# Side-chain swaps in a nanobody against a DUF5615 protein

The target is a DUF5615 domain-containing protein from the Bacteroidota/Chlorobiota group.

Target sequence: MKILLDENLPKKLKADFGTEHEVKTVRDMGWLGKKNGEILGLIVFNGFDYFVTIDKNLRFQQNLDRIELKIFLLLAKNNRRETLQVLVEKIKERIQEGNLQKLNEIS

Starting nanobody, numbered sequentially along the chain: QVQLVESGGGLVQAGGSLRLSCAASGYTFSIESLGWYRQAPGKERELVAGINIVRGRIYYADSVKGRFTISRDNAKNTVYLQMNSLKPEDTAVYYCAAVLRGDDDKTYWGQGTQVTVSS

Computed backbone of the complex, before any changes:
Amino acid sequence: MKILLDENLPKKLKADFGTEHEVKTVRDMGWLGKKNGEILGLIVFNGFDYFVTIDKNLRFQQNLDRIELKIFLLLAKNNRRETLQVLVEKIKERIQEGNLQKLNEIS
Amino acid sequence: QVQLVESGGGLVQAGGSLRLSCAASGYTFSIESLGWYRQAPGKERELVAGINIVRGRIYYADSVKGRFTISRDNAKNTVYLQMNSLKPEDTAVYYCAAVLRGDDDKTYWGQGTQVTVSS
């Protein structure tokens, strides 16, 4: 599965997904500063399955019905890797179980 | 790897039409997406229209919706861009692009074809 991490997540969080998933950040892809509609097109063209964010202001929510993208919203006190690592393990469990909605809150 | 060959660019009057073609060859079974980017002078290359073949999805940039149509011929690994109601703002080099399954971050590019729309 191919996972896109939002730009404000720690870069080292990529390693916490292990080797089972292909993980990229918005920064890795060179998409910083692009408008939401343009990033959505790039997400589709590049075949991403999941978007992971801590930002409750969900940038793609209005367009989710038009694409296969599923969002994981991390409900955490801060964006430090130590805090988020536990939630990444829950994401990996949810993906393996396959009972996903379009928006999935992880806490 | 994958080779992409564009054709169909040229000079056209505003309000006119052009049809771009892109033939993909080589290691084509790995292609996830085919599409078109464009780059106008002084601007970054932008995705204009794309087909994700594996997922069956089509994308259009807002600036071209309703005027441009992307299509493909499954038998030939060819993608087309029908460009109608052309505006001077559509003037750019148009690049065919491919993304392969399992080859993350890498976009394969054609040589580009110039489209010039005169007023």

Nothing here is measured in a lab: structures and outcomes alike are computed predictions.

## 1. G56S and Y59V

After the G56S and Y59V swaps, does binding to the target go down?

Result: No, predicted binding goes up, and this variant becomes the running best. In the binder's CDR2, Tyr59 rests against target Gly41, whereas Val59 also reaches Val44 on the same helix. A compact nonpolar side chain may suit that surface. Binder position 56 makes no lasting contact either way, but it may share the credit.

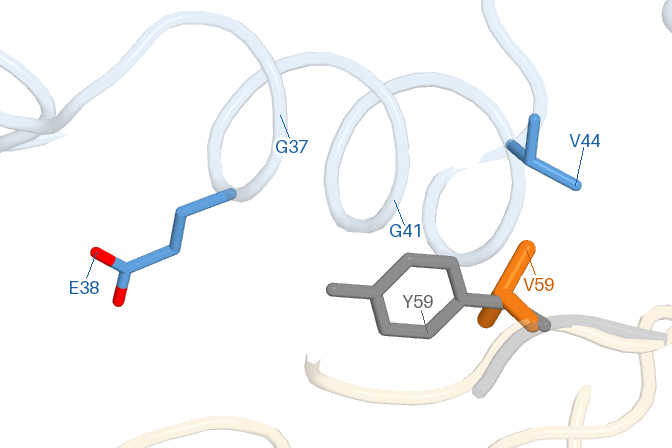
Y59V, with the old side chain gray, the new one orange, and target Gly37, Glu38, Gly41 and Val44 blue. Here and below, any dashes link polar atoms that lie close in one sampled model; a bond that most other predictions lack is treated as absent in the text.

## 2. S33D and V99T

Is binding enhanced by the variant with S33D and V99T?

Result: No, predicted binding is greatly diminished. In the running best, CDR1 Ser33 lies against target Phe45 and hydrogen-bonds to its backbone, while CDR3 Val99 meets target Phe45 and Asn46. The variant cannot be placed reliably. A charged aspartate may be unwelcome beside the nonpolar ring, though the two swaps are not separated.

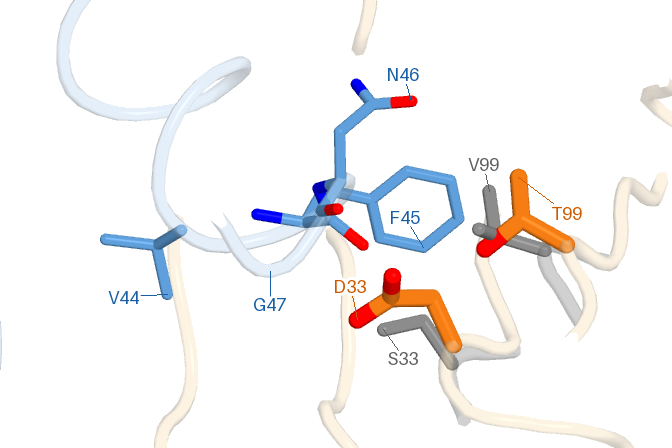
S33D and V99T, laid onto the earlier pose, near target Val44, Phe45, Asn46 and Gly47.

## 3. G35T

How does G35T affect the binder's recognition of the target?

Result: Predicted recognition suffers badly. Gly35 in CDR1 only grazes target Phe45, and with threonine there is no dependable binding arrangement. Glycine has no side chain, so it probably leaves room that the ring needs.

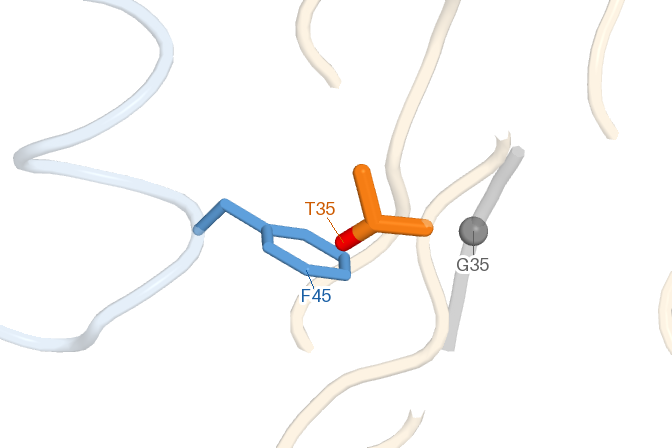
G35T, laid onto the earlier pose, beside target Phe45.

## 4. S33F

After the S33F swap, does binding go down?

Result: Yes, predicted binding falls sharply, and the binder's placement becomes uncertain. Binder Ser33 sits close enough to target Phe45 to bond with its backbone. Phenylalanine is probably too bulky for that spot, and its side chain cannot form such a hydrogen bond.

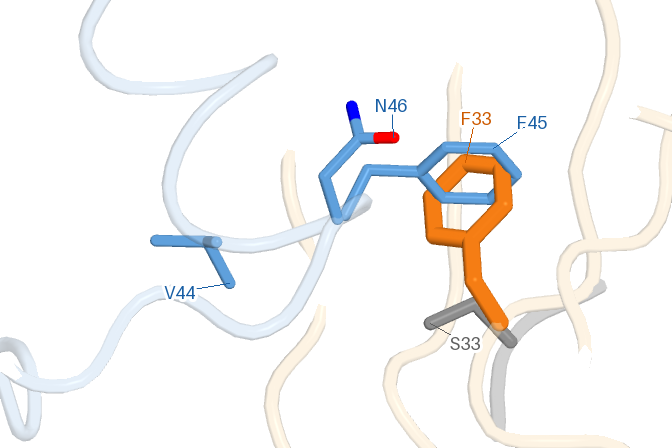
S33F, laid onto the earlier pose, near target Val44, Phe45 and Asn46.

## 5. R55N and D103F

Is binding enhanced by R55N together with D103F?

Result: No, predicted binding is diminished. CDR2 Arg55 lies against target Gly47, hydrogen-bonds to its backbone and forms a salt bridge with target Asp49. The shorter, neutral asparagine keeps none of this. In CDR3, Phe103 loses only Asp103's faint contact with target Glu22. Losing arginine seems the likelier cause, though neither swap is tested alone.

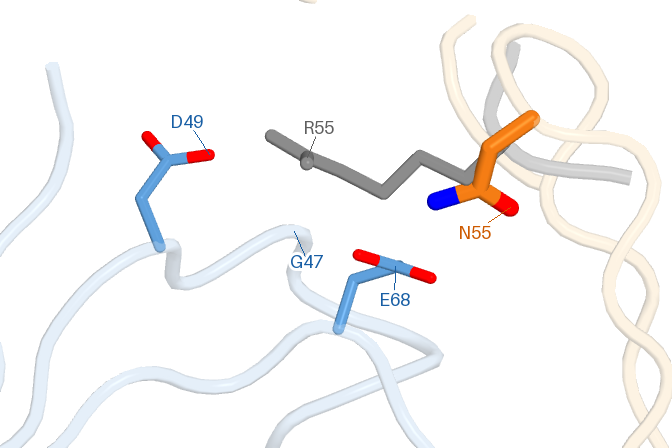
R55N with target Gly47, Asp49 and Glu68.

## 6. R57G

What does R57G do to recognition of the target?

Result: Predicted recognition looks essentially the same, and the swap is not kept. CDR2 Arg57 touches target Val44, bonds to the backbone of target Arg66 and pairs with target Glu68. Glycine merely brushes Val44. Those interactions apparently add little, perhaps because water competes for the polar groups.

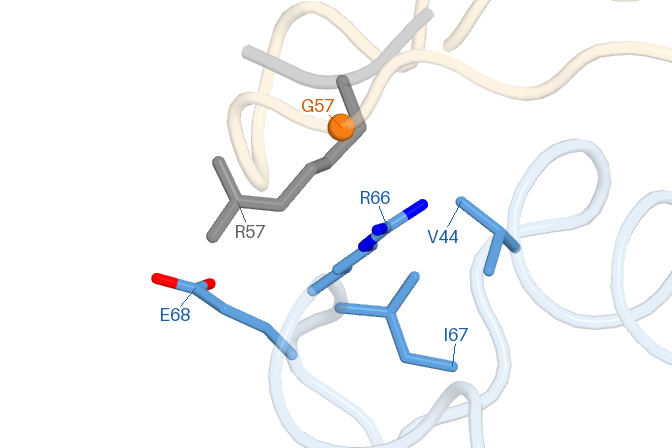
R57G with target Val44, Arg66, Ile67 and Glu68.

## 7. L34W

Does binding go down after the L34W swap?

Result: Yes, predicted binding drops steeply. CDR1 Leu34 has only marginal contact with target Phe45, yet the variant yields no trustworthy complex. This position usually faces a nanobody's core, so a large tryptophan might displace the neighbouring residues that meet the target.

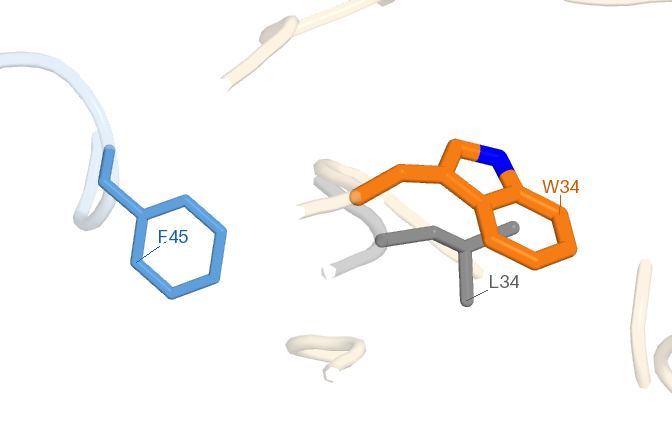
L34W, laid onto the earlier pose, beside target Phe45.

## 8. D105K

Is binding enhanced by the D105K variant?

Result: No, predicted binding is essentially unaltered, and Asp105 stays. This CDR3 aspartate forms a salt bridge with target Lys24. Lysine puts a like charge there instead, while lying against both target Glu22 and Lys24. Tolerance of the reversed charge suggests that the salt bridge is dispensable.

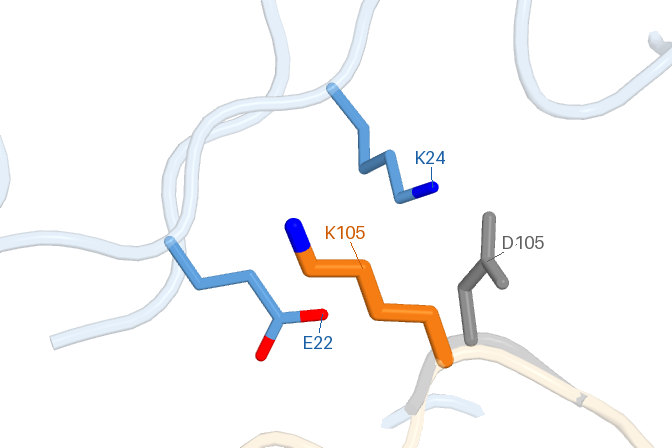
D105K with target Glu22 and Lys24.

## 9. I51W and N52V

How do I51W and N52V affect recognition?

Result: Predicted recognition suffers. CDR2 Asn52 hydrogen-bonds to the backbone of target Val44, but valine has no polar group and only skims target Val44, Phe45 and Gly47. Binder Trp51 loses Ile51's light touch on Phe45. The binder also shifts, gaining contacts with target Lys35 and Arg66 while losing others with Leu42 and Val44. Either the missing bond or the added bulk could be responsible.

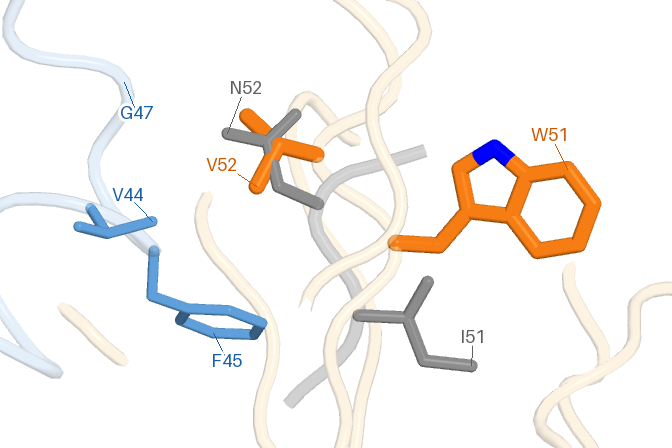
N52V and I51W with target Val44, Phe45 and Gly47.

## 10. D105Y

After the D105Y swap, does binding go down?

Result: No, predicted binding stays level, and the running best is unchanged. Binder Tyr105 gives up the salt bridge to target Lys24, spreads across target Lys2, Glu22, Lys24, Met29 and Phe48, and bonds to the Glu22 backbone. Meanwhile, binder Val99 loses its packing against target Asn46. A wider footprint does not guarantee a gain.

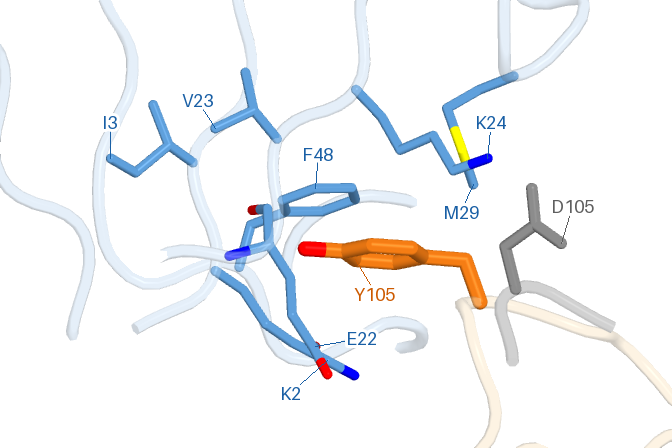
D105Y with target residues including Lys2, Glu22, Lys24, Met29 and Phe48.

## 11. L34M and V99S

Is binding enhanced by combining L34M and V99S?

Result: No, predicted binding is much diminished. Binder Met34 grazes target Phe45 as leucine does, but Ser99 loses valine's contacts with target Phe45 and Asn46. Binder Ala97 also stops packing against Phe45, although binder Asn52 gains a bond to its backbone. Reduced nonpolar cover for the ring is a plausible cause, but methionine may contribute.

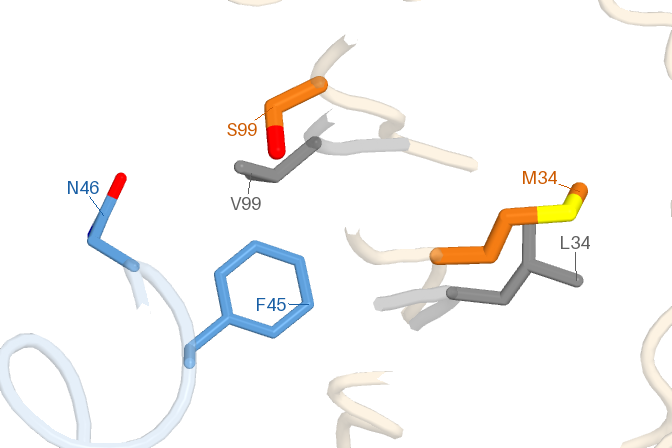
V99S and L34M with target Phe45 and Asn46.

## 12. D105F

What is the effect of D105F on recognition?

Result: Predicted recognition improves, and this variant becomes the running best. In place of aspartate's salt bridge, binder Phe105 lies across target Lys2, Glu22, Lys24, Met29 and Phe48. The last two residues and the carbon stems of the charged ones offer a surface suited to a ring. Tyrosine reaches the same residues without benefit, possibly because its hydroxyl is costly to remove from water or alters the loop's fit.

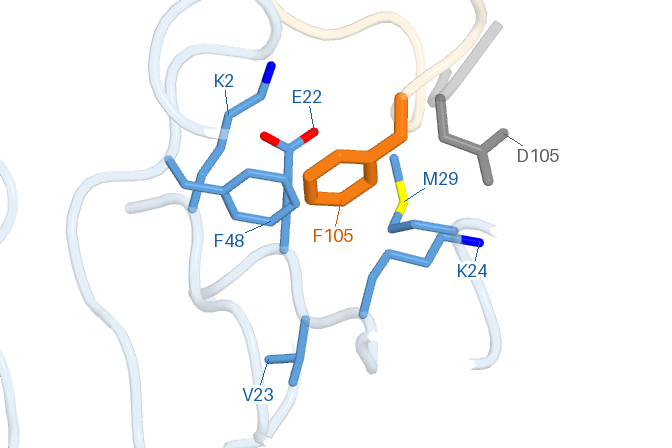
D105F with target Lys2, Glu22, Val23, Lys24, Met29 and Phe48.

## 13. S33G and V99E

After the S33G and V99E swaps, does binding go down?

Result: Yes, predicted binding goes down a long way. Binder Gly33 loses serine's hydrogen bond and hardly reaches target Phe45. Binder Glu99 still meets Phe45 but not target Asn46, and binder Ala97 loses its Phe45 contact. Both the missing bond and a charge beside the ring could hurt.

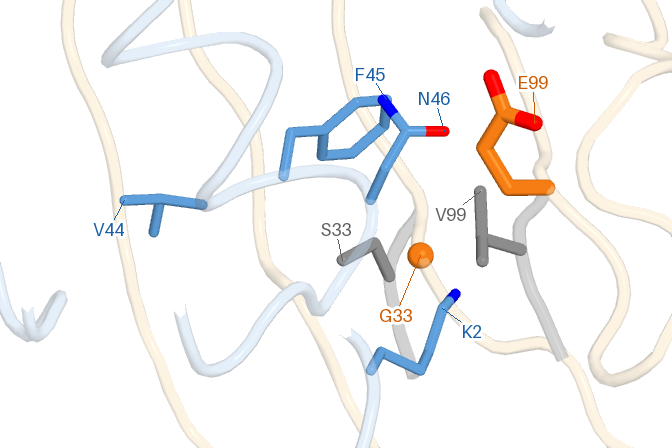
V99E and S33G with target Lys2, Val44, Phe45 and Asn46.

## 14. F29D and V99T

Is binding enhanced by the variant with F29D and V99T?

Result: Yes, predicted binding is enhanced, and both swaps join the running best. CDR1 position 29 has no stable target contact before or after, and binder Thr99 touches target Phe45 and Asn46 more lightly than valine does. Binder Asn52 moves its hydrogen bond from the backbone of target Val44 to that of Phe45, binder Arg57 settles against target Glu68, and binder Ala97 loses its Phe45 packing. These contacts do not clearly explain the gain. Threonine's acceptance here does point to S33D as the likelier problem in variant 2.

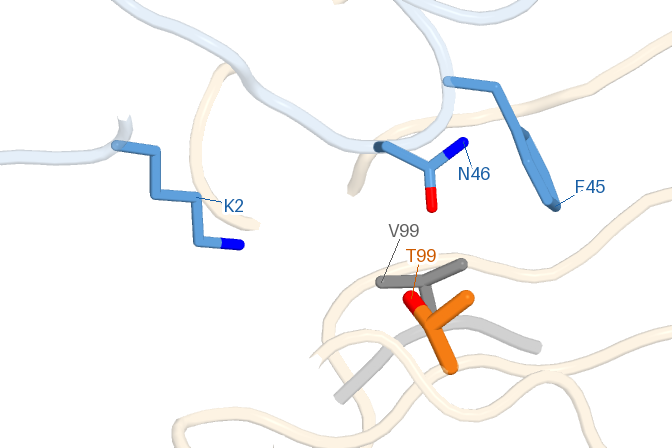
V99T with target Lys2, Phe45 and Asn46.

## 15. L34Y and R55Y

How do L34Y and R55Y change recognition?

Result: Predicted recognition suffers severely, with no reliable placement of the binder. Tyrosine cannot reproduce the salt bridge from binder Arg55 to target Asp49, and a ring replacing binder Leu34 may crowd the region near target Phe45. Either swap could account for the loss.

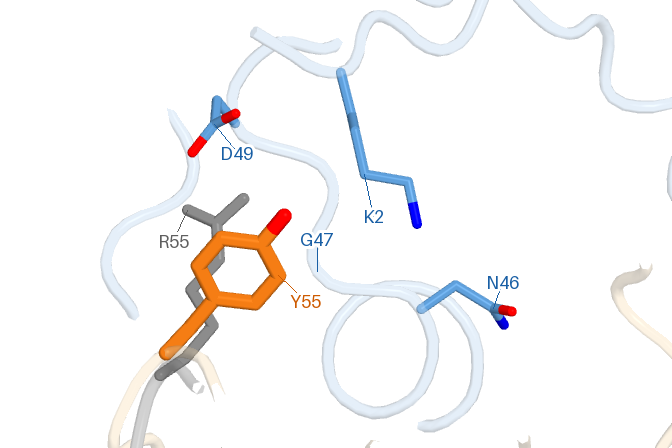
R55Y with target Lys2, Asn46, Gly47 and Asp49.

## 16. G102M

Does binding go down after the G102M swap?

Result: Yes, predicted binding goes down. At this CDR3 position, glycine and methionine both just brush target Glu22, so the direct contacts offer no explanation. The loop may need glycine's backbone flexibility.

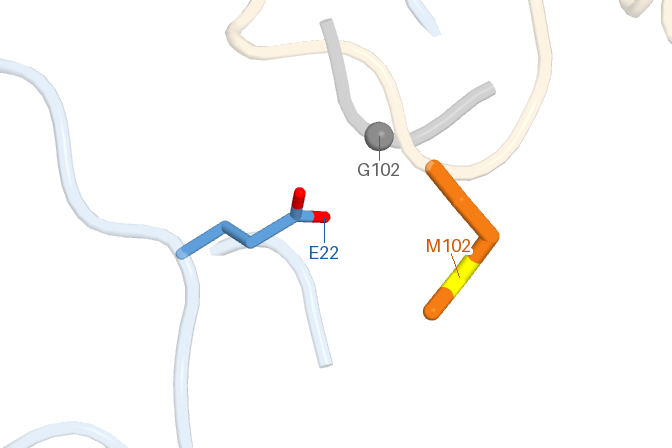
G102M with target Glu22.

## 17. E32P and S33T

Is binding enhanced by E32P together with S33T?

Result: No, predicted binding is greatly diminished, and no convincing complex emerges. In the running best, CDR1 Glu32 forms a salt bridge with target Lys2, and Ser33 bonds to the backbone of target Phe45. Proline removes the charge and constrains the loop, while threonine adds a methyl group at a close contact. Their effects cannot be told apart.

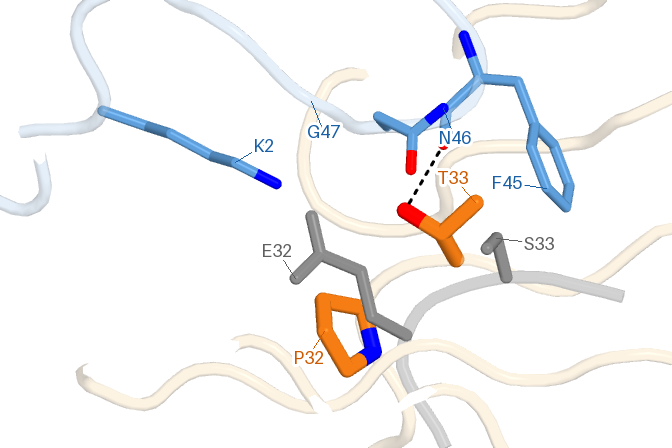
S33T and E32P with target Lys2, Phe45, Asn46 and Gly47.

## 18. N52W and D104Y

What do N52W and D104Y do to recognition?

Result: Predicted recognition suffers heavily, leaving the binder's position unresolved. Binder Asn52 bonds to the backbone of target Phe45, and CDR3 Asp104 pairs with target Lys24. Large aromatic replacements plausibly disrupt both polar links, but neither swap can be singled out.

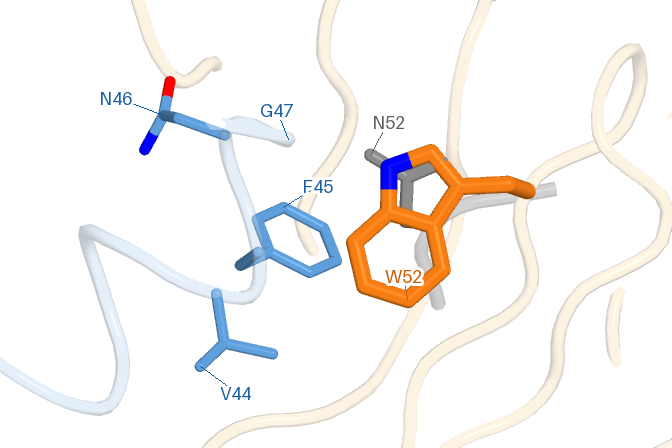
N52W with target Val44, Phe45, Asn46 and Gly47.

## 19. N52G

After the N52G swap, does binding go down?

Result: Yes, predicted binding falls sharply. Binder Gly52 loses the hydrogen bond to target Phe45, and binder Arg55 loses both its bond and its packing at target Gly47. Renewed contacts from binder Ala97 and Thr99 to Phe45 do not compensate. Asparagine appears to anchor this part of CDR2 to the target's backbone.

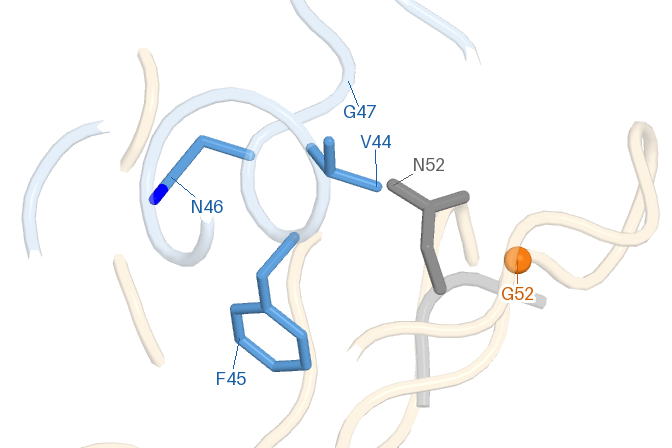
N52G with target Val44, Phe45, Asn46 and Gly47.

## The overall best and what the target wants

The overall best is variant 14, which carries F29D, G56S, Y59V, V99T and D105F. Its interface is confidently modelled, and its predicted binding is far better than the starting nanobody's.

Final sequence: QVQLVESGGGLVQAGGSLRLSCAASGYTDSIESLGWYRQAPGKERELVAGINIVRSRIVYADSVKGRFTISRDNAKNTVYLQMNSLKPEDTAVYYCAATLRGDDFKTYWGQGTQVTVSS

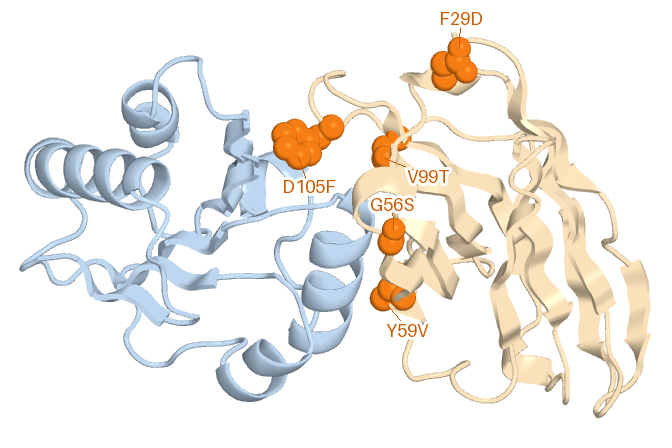
The whole final complex, with the target pale blue, the binder pale orange and the side chains that differ from the start as orange spheres.

The predictions favor a binder built around target Phe45. Framework Tyr37 and Leu47 pack against it, while the binder's small polar Ser33 and Asn52 hydrogen-bond to its backbone. Nearby on the binder, they favor leucine at 34, glycine at 35 and a compact branched residue, valine or threonine, at 99.

Around this centre, the predictions favor phenylalanine at binder position 105 for the patch at target Met29 and Phe48, and glycine at binder position 102. Evidence from paired swaps, which is less certain, supports binder Val59 against the target helix and binder Arg55 opposite target Asp49. The salt bridges from binder positions 57 and 105 appear dispensable.

The changes predicted to be worth avoiding are added bulk at binder positions 33 to 35, loss of the hydrogen-bonding side chains at 33 and 52, and probably a negative charge beside target Phe45.